The starting design was a 91-residue helical minibinder set against a DUF5753 domain-containing protein from Streptomyces. Its first, third and fourth helices met a loop and the adjoining strands of the target, and the fourth also reached an acidic target helix.

Target sequence, possibly a single domain of the protein: MGHQIIKQPDGRLAVFSSVVDAFVIVDATPDELVEWYAEEAAQDARDRTQRLLDKLHSGGAELVYGRRALTWEEASQMNEEHGSDLA

Starting binder sequence: SALEMYKEKFKRILRRHGVPEEYLKTPEGIRAIEYFAKLYLEIERIRAAGDSEEAKREVRRIFRELEQGIYQFVKDSIRAYLRAKGLYNDQ

Predicted structure:
């Protein structure tokens, strides 16, 4: 997303955003950056999931998944075939 | 003013990302640029007040909103341009 880790003259780390042309983070340790990137990824996942849920609520599974949309009955049948069929 | 300086910053950023000049001059473009500038001004205000962990997290949250808004606006501007040129037919 246009982020770059940059080493400061004092050895600490910064993150520059080319989207905003500004430093998002300054004076960070490596551990702080690892945690930041992890939290950003988690927030991205939350946001994507919420948008998907909003679309399901308003437009249903076909809008989201198209021809690959499964009904509950179809998925349940596939699940039983894989889970209950013990030779 | 700081707000007007930041409006100029975001105009330059949006041009660099390929937003057509005519789209920047629309009411939608003018409102978006002001919104981005106000978000950046808030970042600067929070940073000026201190660097507590809570302040740093708030700055990061606002940066996230700002980046997502810019991305969405750039995407919208490209779609509007293609539609105006007859190159983007929905449906």
């Amino acid at each position: 997303m246009g982020h770059q880790i940059i080493k400061q003259p004092d050895g600490r780390l910064a993150v520059f955003s080319s989207v905003v042309d500004a430093f998002v983070i300054v004076d960070a340790t490596p551990d702080e950056l690892v945690e930041w990137y992890a939290e950003e990824a988690a927030q991205d996942a939350r946001d994507r999931t919420q948008r998907l849920l909003d679309k399901l609520h308003s437009g249903g599974a076909e809008l989201v998944y198209g021809r690959r949309a499964l009904t509950w009955e179809e998925a349940s049948q596939m699940n039983e075939e894989h889970g209950s069929d013990l030779a | 003013s700081a707000l007007e300086m930041y409006k100029e910053k975001f105009k330059r950023i949006l041009r660099r990302h390929g937003v057509p000049e005519e789209y920047l001059k629309t009411p939608e473009g003018i409102r978006a640029i002001e919104y981005f500038a106000k978000l950046y001004l808030e970042i600067e205000r929070i940073r000026a007040a201190g660097d507590s962990e809570e302040a740093k997290r708030e700055v990061r949250r606002i940066f996230r909103e700002l980046e997502q808004g810019i991305y969405q606006f750039v995407k919208d501007s490209i779609r509007a341009y293609l539609r105006a040129k007859g190159l983007y037919n929905d449906q």

The structures and binding effects described here, however plausible, were computed and not measured.

The first mutant carried R16K in the binder's first helix, where arginine formed a salt bridge with target D21 and a hydrogen bond to the backbone of target S18. When this replacement was applied, contact with the target was expected to persist about unchanged. Lysine made the same bonds, suggesting that either long, positive side chain could serve. R16 was retained.

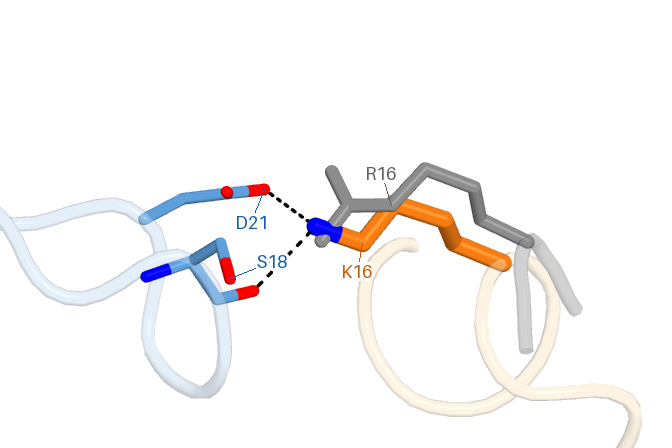
R16K beside target S18 and D21, with the old side chain in gray, the new one in orange and target residues in blue. Throughout, dashed lines are the polar contacts of just the one model drawn; the text counts only contacts that most of the models share.

F63K, in the fourth helix, replaced a phenylalanine that rested against target V20, A22, F23 and V24. In this binder, it sharply reduced predicted binding. The mutant could not be placed reliably on the target, probably because a charged amine suited this nonpolar patch poorly. F63 stayed.

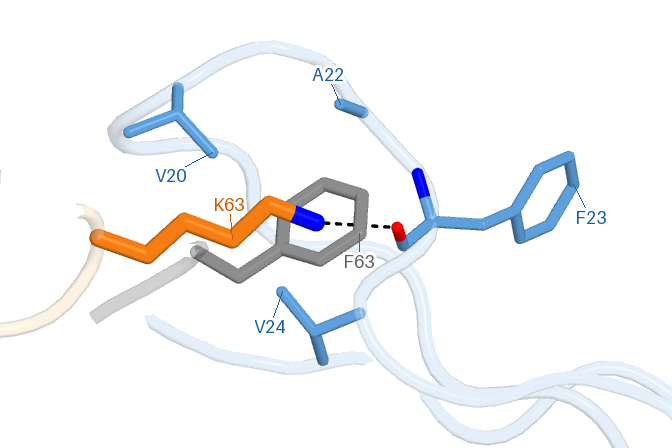
F63K with target V20, A22, F23 and V24.

R16H returned to the arginine that bonded to target S18 and D21. Against the best design so far, modelled binding was weaker. Histidine held no lasting contact with the target. Being shorter and mostly uncharged, it presumably lacked the reach and charge that arginine and lysine shared, and it was not kept.

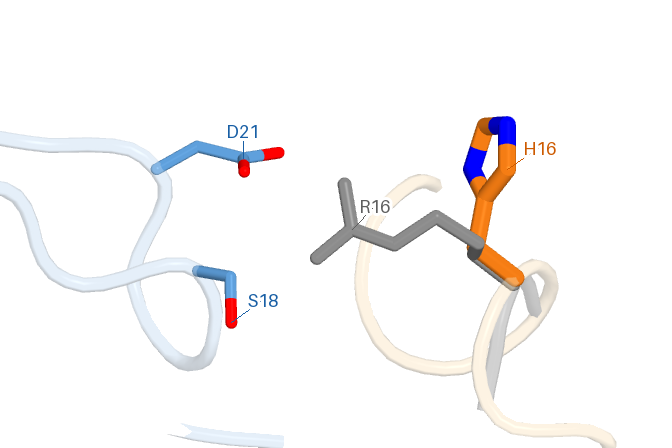
R16H with target S18 and D21.

R60F changed a fourth-helix arginine that lay against target I25 and W36. With this replacement, the hold on the target was predicted to strengthen. Phenylalanine kept those neighbours and added target V24 and Y37, while binder K56 and R57 also settled against target W36. An aromatic ring likely suited this hydrophobic surface between strand and helix better than a charged group did. R60F was carried forward.

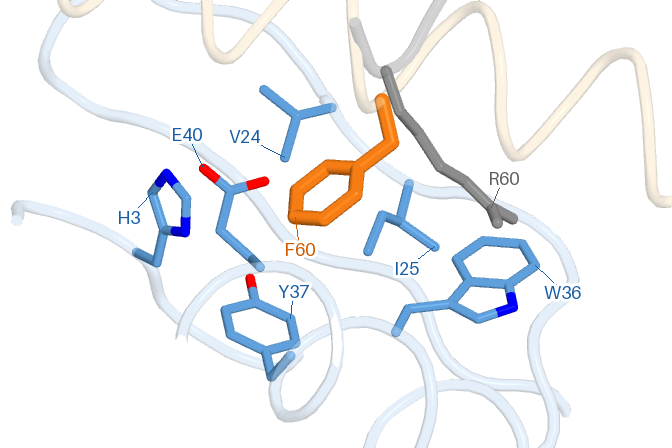
R60F with target V24, I25, W36 and Y37.

Y40R, in the third helix, replaced a tyrosine that leaned on target A22. In the binder now bearing F60, it did not appreciably alter computed binding. Arginine only grazed A22, which suggested that close packing there contributed little. Y40 remained.

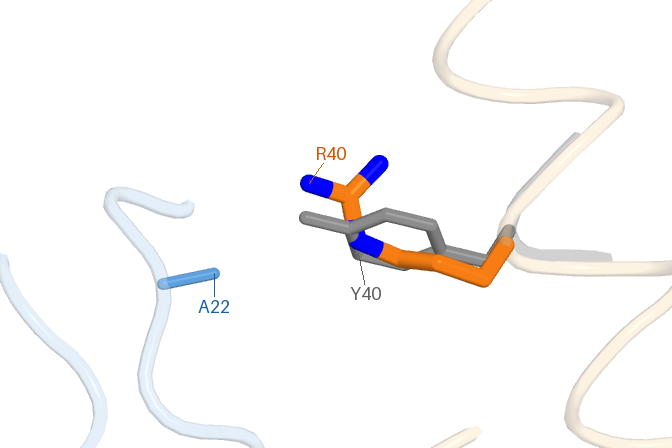
Y40R with target A22.

F63I put a branched aliphatic side chain in place of the ring covering target V20, A22, F23 and V24. Compared with the best design so far, predicted binding was weaker. Isoleucine still met V20 and V24 but lost A22 and F23, so hydrophobicity alone seemed insufficient without the ring's breadth. The replacement was dropped.

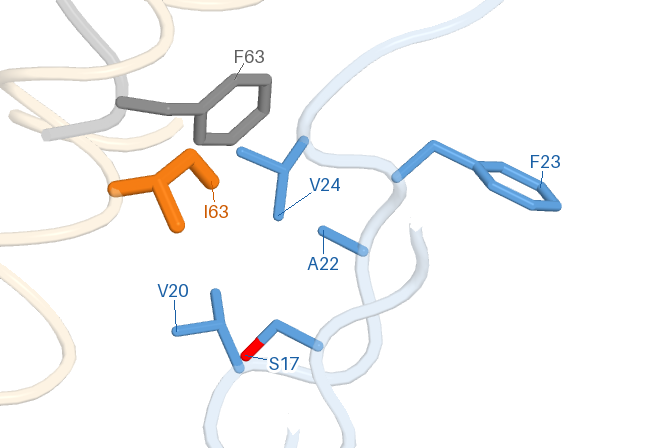
F63I with target S17, V20, A22, F23 and V24.

A55N altered a fourth-helix alanine that had no consistent contact with the target. When it was applied, binding was expected to stay much the same. Asparagine found no regular partner either, probably because the position lay outside the interface. A55 was left in place.

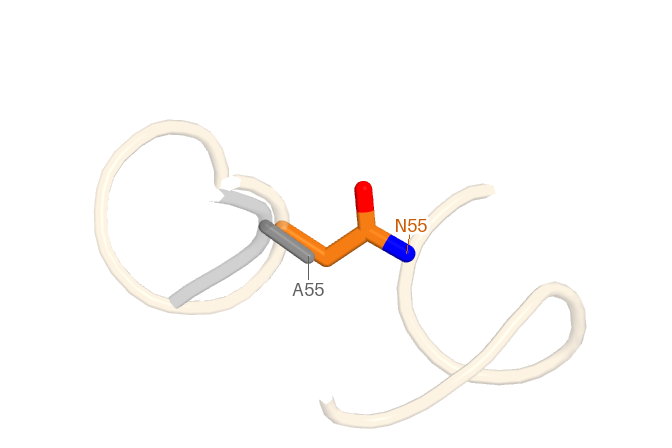
A55N, with no target residue close enough to be drawn.

F63M exchanged the phenylalanine on target V20, A22, F23 and V24 for a flexible, nonpolar chain. In this binder, it greatly reduced modelled binding. Like isoleucine, methionine reached only V20 and V24. Those contacts did not explain why it fared worse, although ordering a flexible chain may have carried an extra cost. F63 was kept.

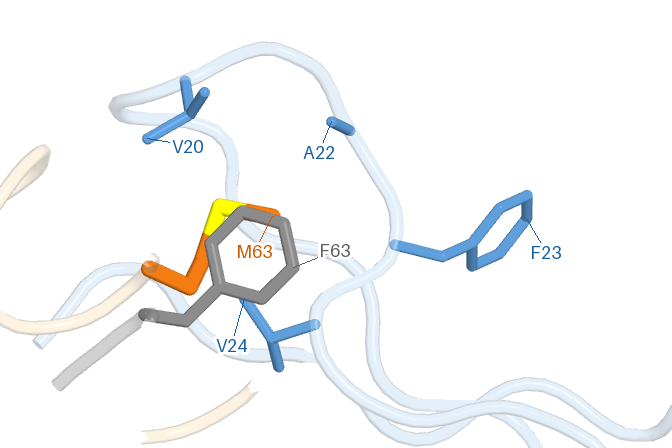
F63M with target V20, A22, F23 and V24.

V59F enlarged a fourth-helix valine that just brushed target V24. Relative to the best design so far, computed binding was weaker. The new ring did press against V24, but binder K56 lost its hydrogen bond to the backbone of target D27, and binder R57 came away from target W36. The added bulk may have shifted the helix, and V59 was retained.

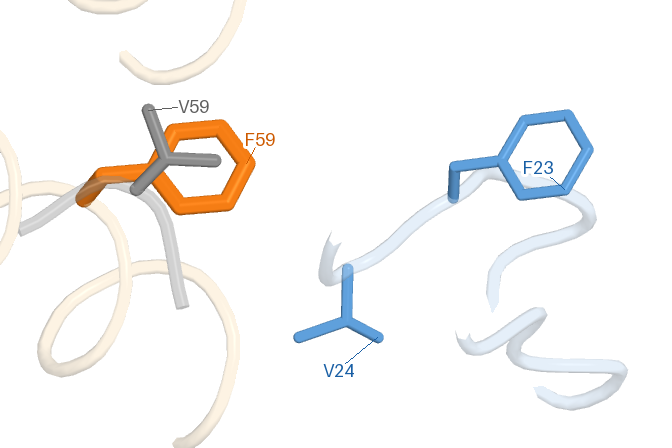
V59F with target F23 and V24.

R57E reversed the charge of a fourth-helix arginine that rested on target W36 and formed a salt bridge with target E39. Once it was made, contact with the target was predicted to weaken. Glutamate had no salt bridge and only skimmed W36, and its negative charge was probably unwelcome beside the acidic target helix. R57 stayed.

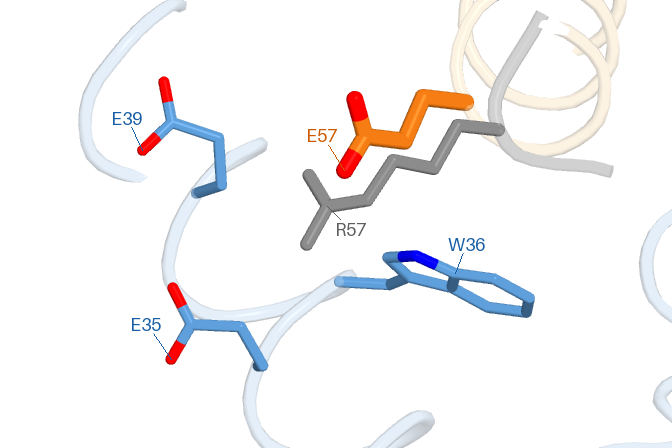
R57E with target E35, W36 and E39.

F63H placed a smaller, polar ring where phenylalanine spanned target V20, A22, F23 and V24. In this binder, it cut predicted binding severely and was discarded. Histidine touched only V24. Taken with lysine, isoleucine and methionine, it suggested that the patch needed a side chain both broad and nonpolar.

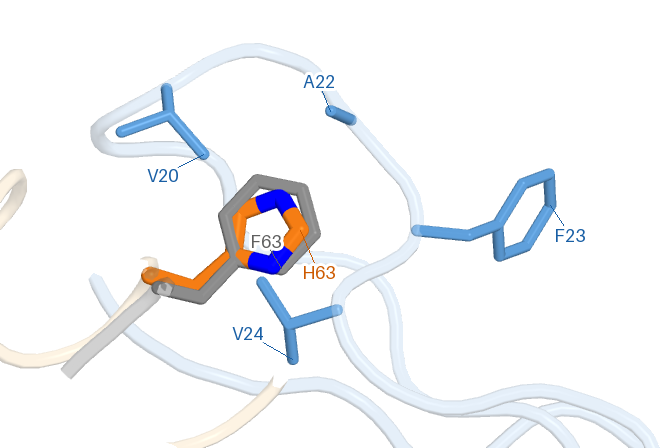
F63H with target V20, A22, F23 and V24.

F60I replaced the ring that sat against target V24, I25, W36 and Y37. Set against the best design so far, the mutant was modelled to bind more weakly. Isoleucine met only I25 and W36, as the original arginine had. Phenylalanine's advantage therefore seemed to involve reaching V24 and Y37, beyond simply removing a charge. F60 was kept.

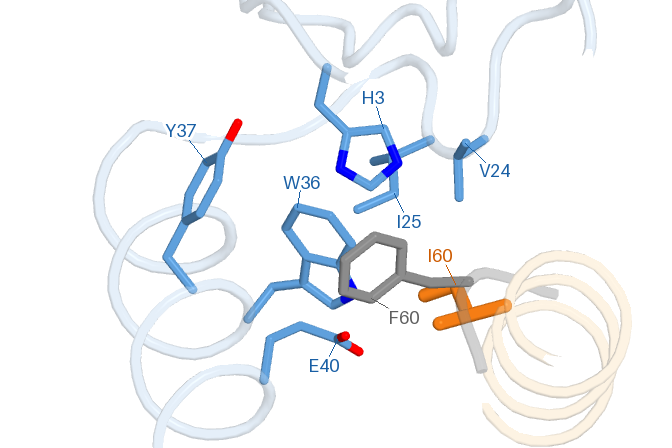
F60I with target V24, I25, W36 and Y37.

E67D shortened a fourth-helix glutamate that hydrogen-bonded to target H3 and S17 and lay against target H3 and V19. When it was applied, binding was expected to weaken drastically. No dependable bound arrangement emerged, so the new contacts were unknown. Since the charge was conserved, the likely cause was that aspartate, one methylene shorter, could not reach the same partners. E67 remained.

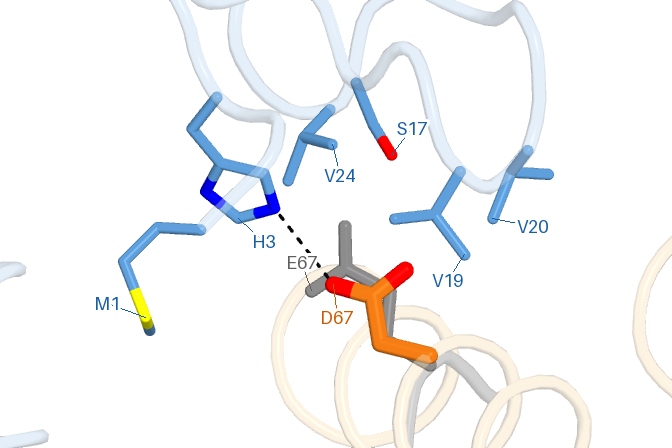
E67D with target H3, S17, V19 and V20.

Q68R changed a fourth-helix glutamine that by this stage made only glancing contact with target D44. In this binder, it boosted predicted binding. Arginine formed salt bridges with target E40 and D44, its length and positive charge apparently complementing these acids on successive helical turns. Q68R was carried forward alongside R60F.

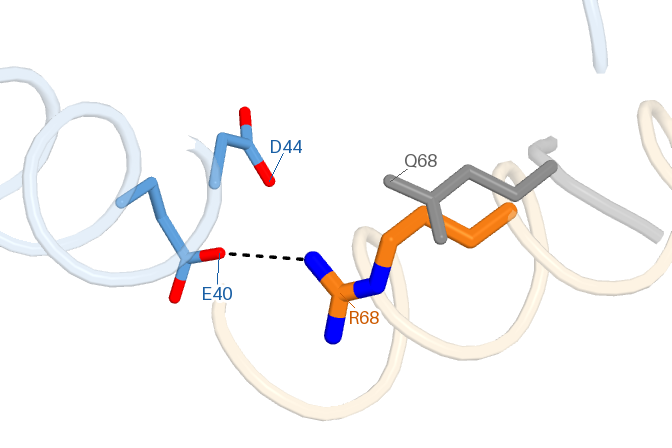
Q68R with target E40 and D44.

I13V trimmed a first-helix isoleucine that nestled against target V20. Versus the best design so far, computed binding was weaker. Valine came only lightly into contact with target V19, V20 and D21, and binder R68 lost its salt bridge to target D44. The smaller side chain probably loosened the fit around the target loop, and I13 was retained.

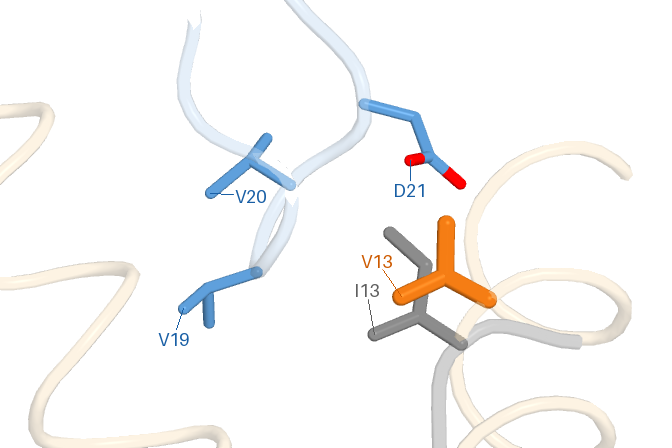
I13V with target V19, V20 and D21.

E53S replaced a fourth-helix glutamate that sat close to the similarly charged target E32. With serine in place, contact with the target was predicted to strengthen. Serine hydrogen-bonded to E32, probably turning a repulsion into an attraction, and the replacement was kept.

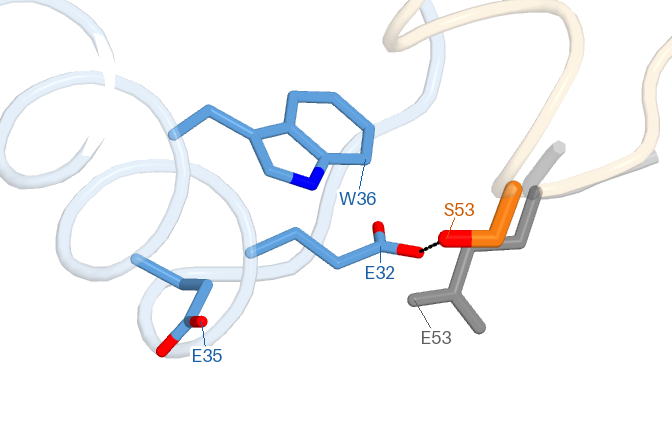
E53S with target E32, E35 and W36.

The best design overall combined E53S, R60F and Q68R. It was predicted to bind far better than the starting design, and its interface was modelled with confidence.

Final binder sequence: SALEMYKEKFKRILRRHGVPEEYLKTPEGIRAIEYFAKLYLEIERIRAAGDSSEAKREVFRIFRELERGIYQFVKDSIRAYLRAKGLYNDQ

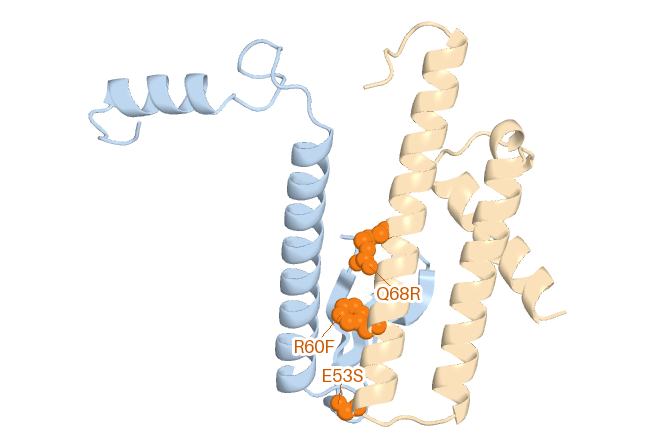
The whole final complex, with the target in pale blue, the binder in pale orange and the side chains that differ from the start as orange spheres.

The predictions favored an interface centred on broad, nonpolar rings, with binder F63 over target V20, A22 and V24, and binder F60 against target V24, I25, W36 and Y37. Around the target loop, they favored side chains with enough reach: isoleucine at binder position 13 for target V20, arginine or lysine at 16 for target S18 and D21, and especially glutamate at 67 for target H3 and S17. Facing the acidic target helix, they preferred arginine at binder positions 57 and 68 and a small, neutral hydrogen-bonding residue at 53. Binder positions 40 and 55 tolerated the replacements tried. The changes to avoid, by these predictions, were loss of either phenyl ring, shortening at binder positions 13 or 67, histidine at 16, a bulky ring at 59, and negative charge at 53 or 57.